# A helical minibinder against an ACT domain-containing protein

The binder covers a largely nonpolar stretch of β-strands on an ACT domain-containing protein, along with the flanking helices and loops. Exposed backbone groups and acidic side chains offer polar partners across this surface.

Target sequence: MKDITIVVENKPGALADLGETLGKENINMEGLCGTLCEGEDLIHILVENPGKAYNVLERAGFKIKSQREVLVVEIKDIVKKPGSGGNLFRKLAHEEINIDLIYLAENNRLVIGVDDLKKAKTVL

Starting binder sequence: SKPLTKDQKMRLLIELHNIMLIFFVMGEDMSDKELQKLADRASEVAKKARSDKEIQDLAKSIEKVIKNKSYELLFDAIEMFFKIL

The two are predicted to dock like this:
């Protein structure tokens, strides 16, 4: 699964336009995260079909900053025991893997963007 | 009061997502004072969403998550979020 990072102007209607554009093409945002900054917002979405989402967004005139493969894990498996969520992050840090993106996804999943995806997959 | 625009709803949902995420990642390490500040952020969303029952109910559920320090309530709130989204 891939994250698509979109630059959205911080102006009225811009986020509504994003949601409507994806909805018209039946693209489900399985995860959504936003960094709301002066002038521009960074919007992260998790999609099942990243190729379709990319084409739809590009045709609609949205500025795509990046798309990348991410880790998607089930939160319930992380949190079954006290401190379990922290243990995943400590395992990644122990292997010197940096996390630069994290957000919640549909069906109790967690999205994790890392600098070394191959290594992170072996640690899980 | 006037209905929230779709844009305003999306901005409030992003804030609520961020509140839930902070609780999930850091909640066990947060002091009661820090947890109260996080709950206050959810309360502010509920105030801004007076005209939107779904977002108001979600914001109040997130307050309850933080007050009870409950992952079960958190999972319910996350499900509500994606039903609204």
């Amino acid at each position: 699964m891939k994250d698509i990072t979109i630059v959205v102007e911080n102006k009225p209607g811009a986020l509504a336009d994003l949601g409507e554009t994806l909805g018209k093409e039946n693209i489900n945002m399985e995860g959504l995260c936003g960094t709301l900054c002066e002038g521009e917002d960074l919007i992260h979405i998790l999609v099942e079909n990243p190729g379709k989402a990319y084409n739809v967004l590009e045709r609609a005139g949205f500025k795509i900053k990046s798309q990348r493969e991410v880790l998607v894990v089930e939160i319930k498996d992380i949190v079954k025991k006290p401190g379990s969520g922290g243990n995943l992050f400590r395992k990644l840090a122990h292997e010197e893997i940096n996390i630069d993106l994290i957000y919640l996804a549909e069906n109790n999943r967690l999205v994790i963007g890392v600098d070394d995806l191959k290594k992170a997959k072996t640690v899980l | 009061s006037k209905p929230l625009t779709k844009d305003q709803k999306m901005r409030l949902l992003i804030e609520l997502h961020n509140i839930m995420l902070i609780f999930f990642v850091m909640g066990e390490d947060m002091s009661d004072k820090e947890l109260q500040k996080l709950a206050d952020r959810a309360s502010e969303v509920a105030k801004k969403a007076r005209s939107d029952k779904e977002i108001q109910d979600l914001a109040k559920s997130i307050e309850k998550v933080i007050k009870n320090k409950s992952y079960e309530l958190l999972f319910d709130a996350i499900e509500m979020f994606f039903k609204i989204l």

All structures here are predicted, and every binding outcome is inferred from them rather than measured.

The 85-residue binder meets the target mainly through helices 1 and 4. Each variant is made from, and compared with, the parent, meaning the best design so far. Mutated positions always belong to the binder.

## The central strands and their flanks

Predicted affinity following H to Q at position 17 and F to Y at position 82 turns out higher. On helix 4, Y82 keeps the ring's packing and adds hydrogen bonds to the backbone of target L32 and L104. On helix 1, Q17 bonds to those same residues, as histidine does. The new hydroxyl plausibly helps by satisfying backbone groups, though this variant cannot separate the mutations. Both are carried forward.

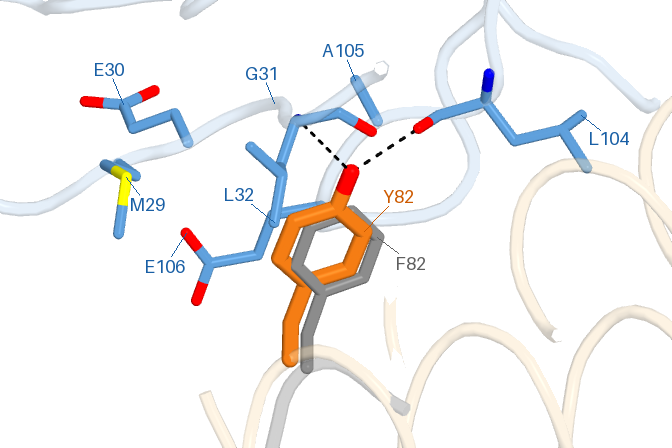
F to Y at position 82 near target L32 and L104, with the old side chain gray, the new one orange and target residues blue. In every panel, a dashed line is a polar contact in that particular model; the text follows the consensus of the predictions, so the two can differ.

Upon mutation of L to K at position 21 and F to Y at position 24, the complex is predicted to form about as readily. K21 trades packing against target I102 and Y103 for a backbone hydrogen bond to I102 and contact with L104. Binder Y24 keeps a ring against target I75, L104 and L110, which may explain the tolerance. The parent stays.

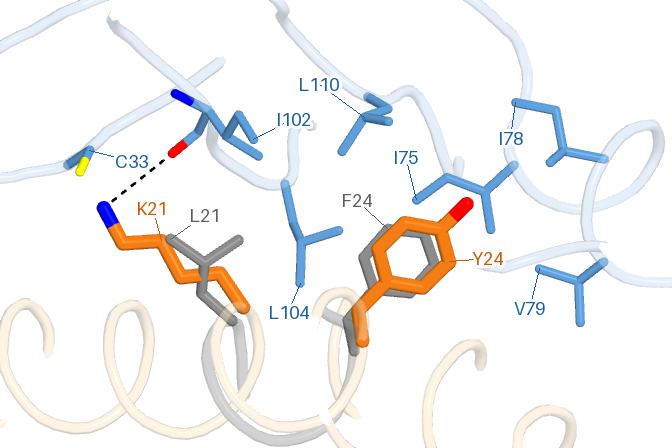
L to K at position 21 and F to Y at position 24, with target I75, I102 and L104.

Bearing F to W at position 24, Y to N at 71, F to H at 75 and L to M at 85, the binder is expected to bind less strongly. The bulkier W24 shifts toward target S84 and L88, while N71 and H75 lie near target K80. Neither W24 nor H75 covers target I75, and binder M85 makes only glancing contact. Lost nonpolar packing may outweigh the new hydrogen bonds from W24 and N71.

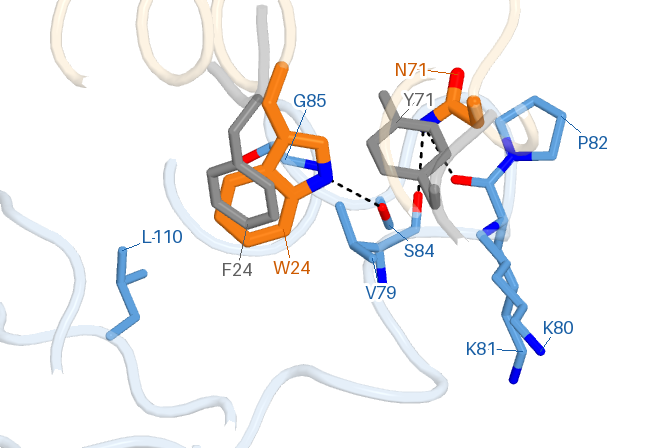
F to W at position 24 and Y to N at position 71, with target V79, K81 and S84.

By the model's reckoning, the variant with E to D at position 72 and L to W at position 85 is a weaker binder than the parent. Neither acid at 72 holds a target contact, and W85, at the binder's tail, rests on target M29 and L32 as leucine does. Binder Y82 loses contact with target E30, but little else explains the decline.

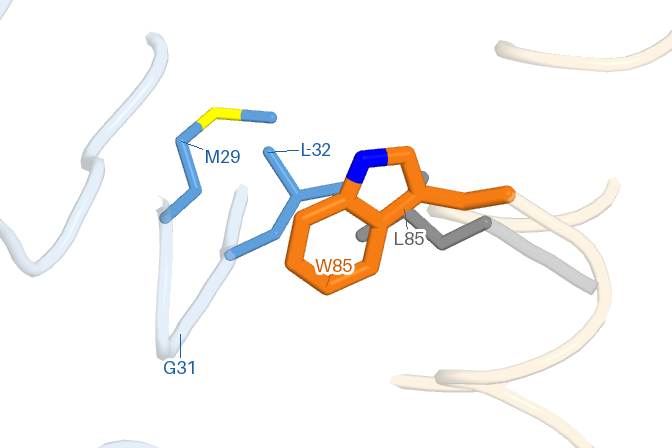
L to W at position 85, with target M29, G31 and L32.

## The polar edge and the helical flank

Once R to Q at position 11, F to A at 24, and F to Y at both 75 and 81 are in the sequence, predicted affinity is far lower. Neutral Q11 forfeits the salt bridge to target D41 and the hydrogen bond to target N10. A24 is too short to cover target I75 and L110. These losses seem likelier causes than the somewhat reduced packing of the two tyrosines.

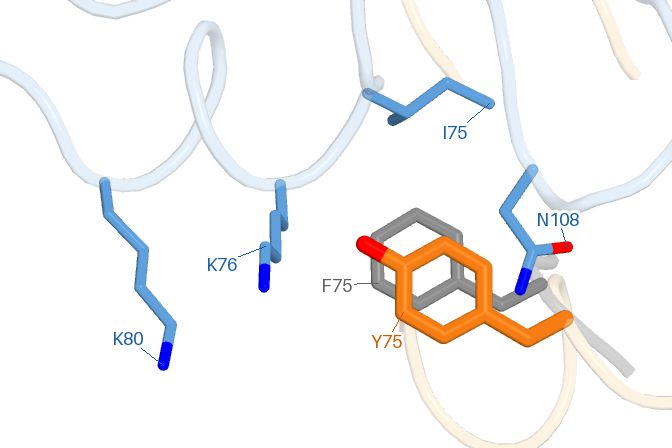
F to Y at position 75, with target I75, K76 and N108.

Computed affinity following R to I at position 11 and Y to N at position 82 turns out lower. I11 touches target L36 but cannot replace arginine's polar bonds, and the short N82 no longer reaches the backbone of target L32 and L104. The binder shifts on the target, perhaps because both helices lose an anchor.

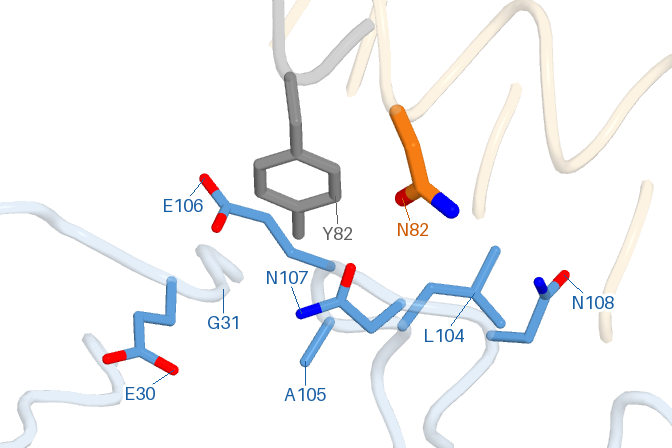
Y to N at position 82, with target L104, A105 and E106.

Upon mutation of L to T at position 21, E to D at 28, Y to F at 71 and F to L at 75, the complex is predicted to form more readily. Binder L75 retains target I75, K76 and N108 and joins F71 against target V79. The smaller T21 keeps target I102, nearby binder V25 gains target F89 and I102, and D28 only grazes the surface. A closer nonpolar fit is plausible, but no single mutation can take the credit. All four enter the parent.

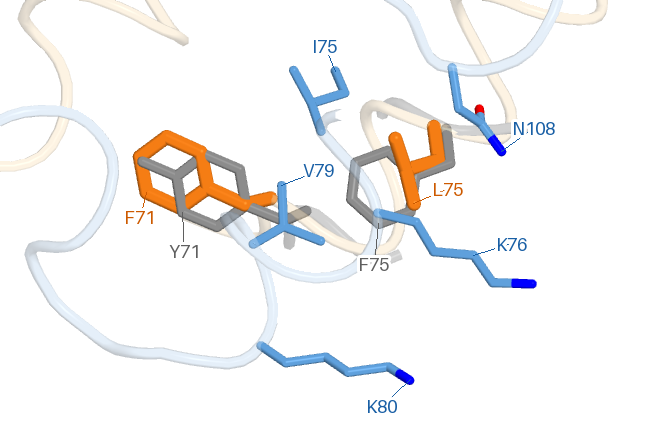
F to L at position 75 and Y to F at position 71, with target I75, K76 and V79.

Bearing D to I at position 7 and R to L at position 11, the binder is modelled to bind far less strongly. The parent's D7 bonds to the backbone of target G13 through A16, at the start of a helix, where free amide groups suit a carboxylate. The nonpolar replacements touch target L15 and L36 but lose both this cap and arginine's salt bridge.

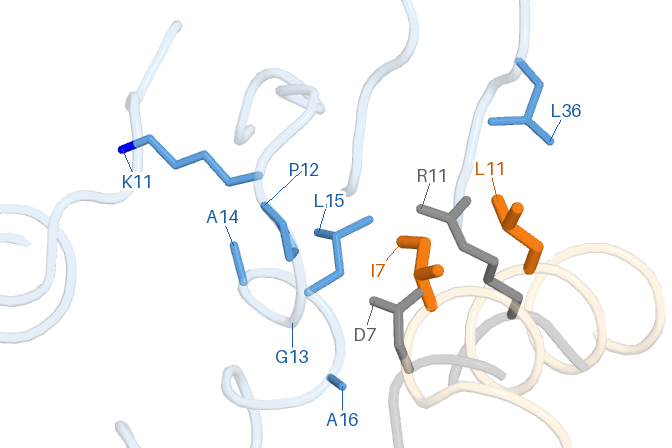
D to I at position 7 and R to L at position 11, with target G13, L15 and L36.

## Backbone sites and the nonpolar patch

By the model's reckoning, R to W at position 11 with Y to F at position 82 gives a far weaker binder. W11 lies against target D41 without pairing with its charge, and F82 lacks the hydrogen-bonding hydroxyl. Binder Q17 also loses its bond to target L32, so polar contacts erode at three positions.

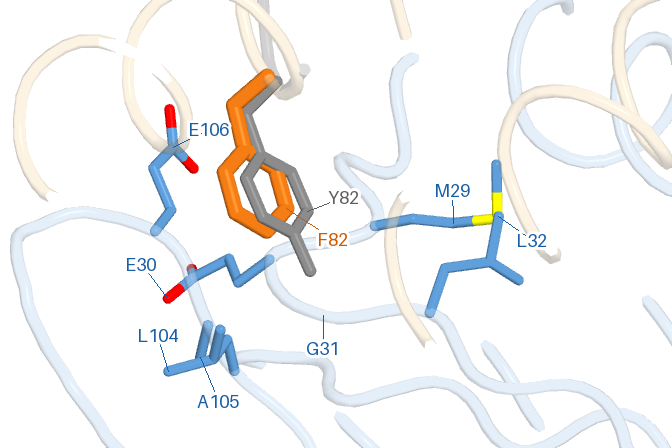
Y to F at position 82, with target G31, L32 and L104.

Once D to W at position 7, L to Y at 74, Y to W at 82 and L to F at 85 are in place, expected affinity is far lower. W7 abandons the helix cap for the backbone of target K11, while W82 bonds to target A105 instead of L32 and L104. Y74 remains marginal, and F85 loses target M29. The larger rings apparently do not compensate for the original bonds.

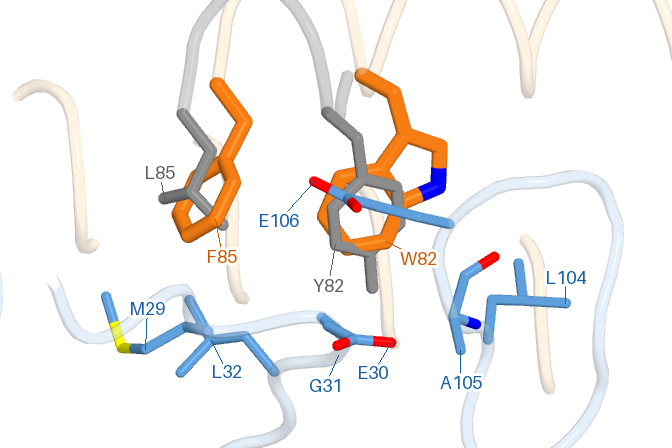
Y to W at position 82 and L to F at position 85, with target M29, L32 and A105.

Predicted affinity following Q to L at position 17 and F to S at position 24 turns out far lower. L17 touches target L32 and L104 but cannot bond to their backbone. The small, polar S24 scarcely meets the nonpolar patch, and binder L75 loses target I75 and V79. Either mutation could account for the drop.

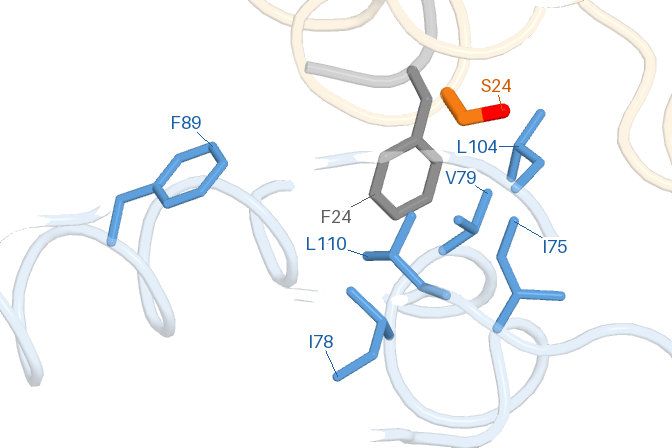
F to S at position 24, with target I75, L104 and L110.

Upon mutation of K to S at position 6, L to M at 12, M to K at 80 and Y to F at 82, the modelled complex forms less readily. Positions 12 and 80 make no lasting target contact. S6 loses the salt bridge to target E20, and F82 keeps its packing but loses its hydrogen bonds, suggesting that the cost is polar.

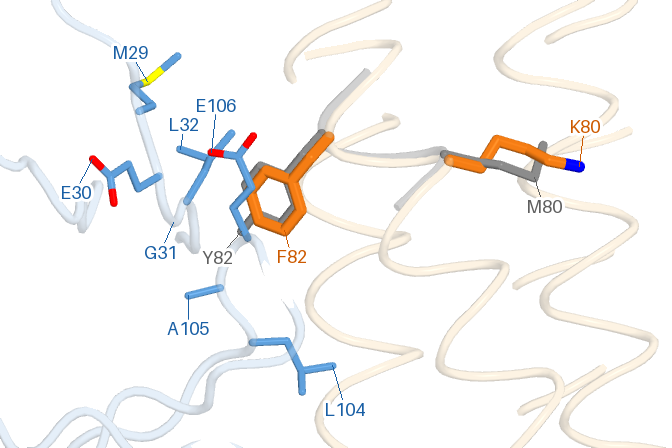
Y to F at position 82 and M to K at position 80, with target L32 and L104.

Bearing T to N at position 21 and R to S at position 50, the binder is predicted to bind less strongly. Position 50 lies in a loop off the interface. N21 leaves target I102 for Y103 and a backbone bond to L104. Lysine's earlier, tolerated swap also trades packing for a hydrogen bond, so these contacts offer no clear explanation.

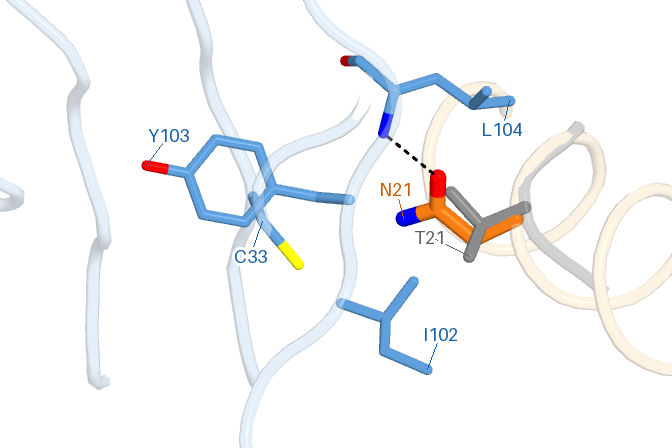
T to N at position 21, with target I102, Y103 and L104.

By the model's reckoning, I to L at position 14 with Y to G at position 82 gives a far weaker binder. L14 moves from target G34 and L36 toward C33, and binder N18 loses its backbone bond to target G34. Glycine removes the whole tyrosine side chain and may loosen helix 4, obscuring leucine's share of the loss.

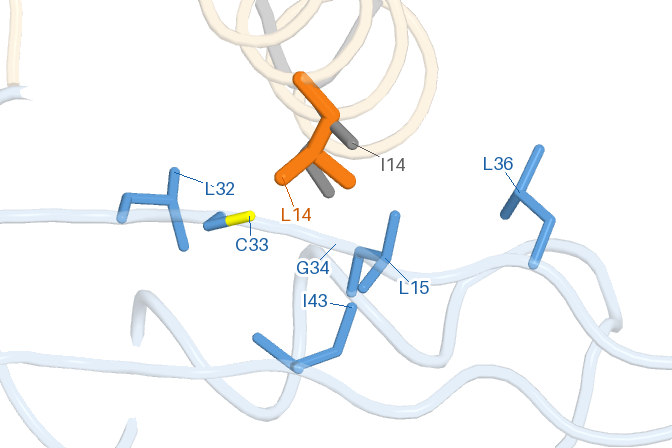
I to L at position 14, with target C33, G34 and L36.

## Along binder helix 1 and across to helix 4

Once D to Y at position 7, R to K at 11, F to M at 24 and L to M at 85 are present, computed affinity is far lower. Binder K11 preserves arginine's contacts, and both methionines maintain nonpolar packing. Y7 bonds to target N10 but no longer caps the helix, making it the likeliest cause, though not an isolated one.

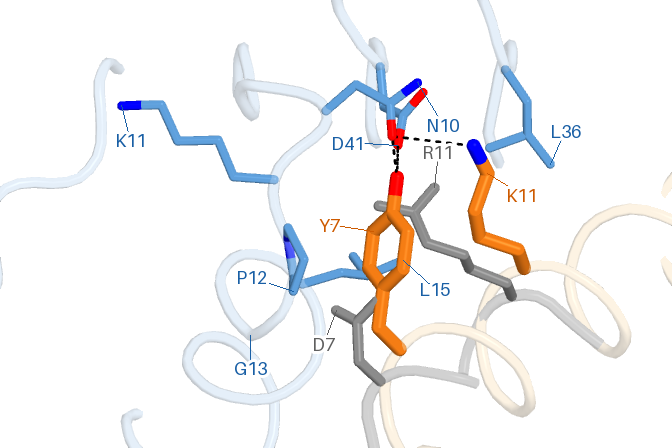
D to Y at position 7 and R to K at position 11, with target N10, G13 and D41.

Predicted affinity following Q to H at position 17 and E to K at position 44 turns out lower. H17 keeps both backbone bonds and adds contact with target Y103, while position 44, on helix 2, has no steady target partner. The result is consistent with a preference for glutamine, but the contacts do not explain it.

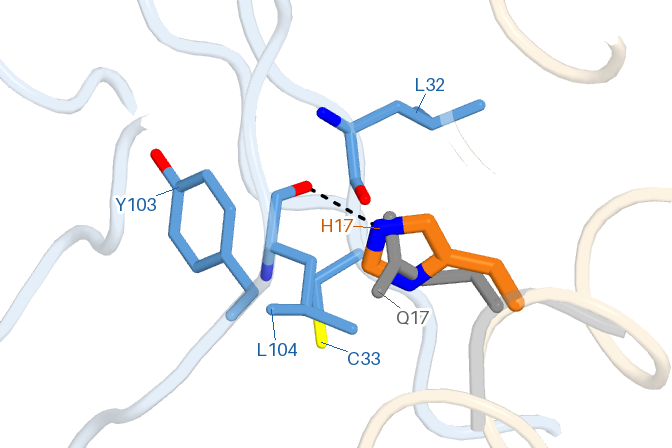
Q to H at position 17, with target L32, Y103 and L104.

Upon mutation of M to I at position 20, F to D at 24, L to V at 74 and F to W at 81, the complex is expected to form far less readily. D24 loses target I75 and L110 and places a charge against nonpolar surface, probably at a high desolvation cost. Binder F71 and L75 both release target V79. I20 and V74 remain peripheral, while W81 gains packing on target L32.

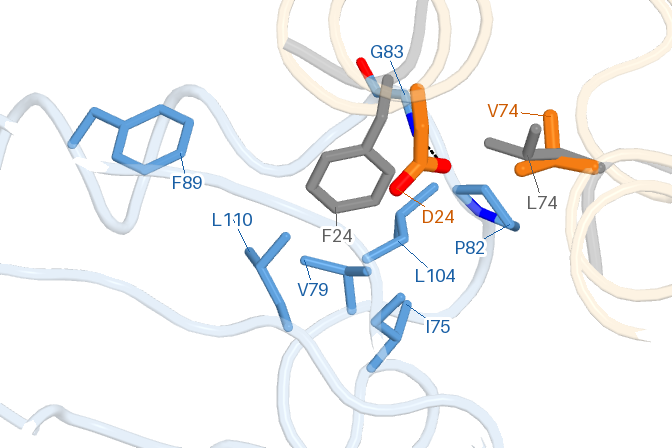
F to D at position 24 and L to V at position 74, with target I75, L104 and L110.

Bearing R to A at position 11 and L to G at position 75, the binder is predicted to bind less strongly. A11 cannot reach target N10 or D41, and G75 has no side chain to cover target I75, K76 and V79. Both truncations may contribute.

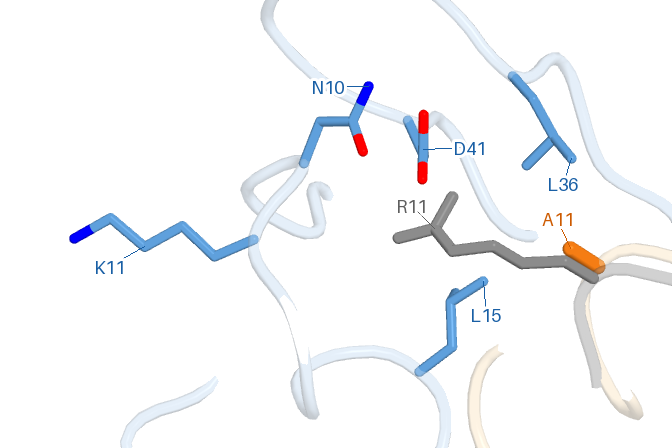
R to A at position 11, with target N10, L36 and D41.

By the model's reckoning, the variant with K to G at position 6, I to Q at 14, L to M at 74 and Y to M at 82 is a far weaker binder. Its placement on the target is too uncertain to assign contacts. The mutations remove the charge that pairs with target E20, a nonpolar side chain over the strands, and the tyrosine ring and hydroxyl.

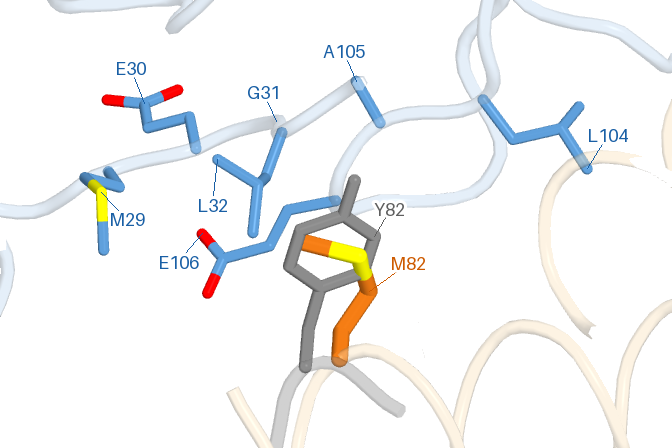
Y to M at position 82, with target L32, L104 and E106.

## The whole interface

The best design combines H to Q at position 17, L to T at 21, E to D at 28, Y to F at 71, F to L at 75 and F to Y at 82. Its interface is confidently modelled, and its predicted binding is far better than the starting design's.

Final binder sequence: SKPLTKDQKMRLLIELQNIMTIFFVMGDDMSDKELQKLADRASEVAKKARSDKEIQDLAKSIEKVIKNKSFELLLDAIEMFYKIL

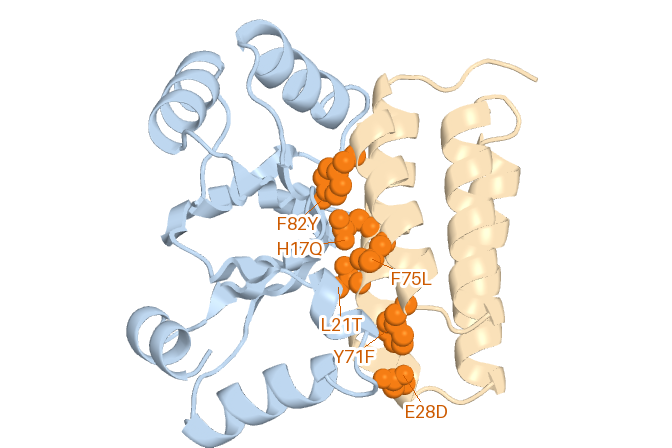
The final complex, with the target pale blue, the binder pale orange and side chains that differ from the start as orange spheres.

The predictions favor a binder that satisfies the target's exposed backbone: aspartate at 7 to cap a helix, and glutamine at 17 and tyrosine at 82 to bond with target L32 and L104. They also favor positive charges at 6 and 11, opposite target E20 and D41. Around these anchors, the preferred packing comes from isoleucine at 14, threonine at 21, a phenylalanine-sized ring at 24, phenylalanine at 71, and leucines at 75 and 85.

Because the mutations come in groups, each preference remains an inference. On that basis, the changes to avoid are nonpolar or aromatic residues at 7, loss of charge at 11, small or charged residues at 24, and any replacement of tyrosine at 82.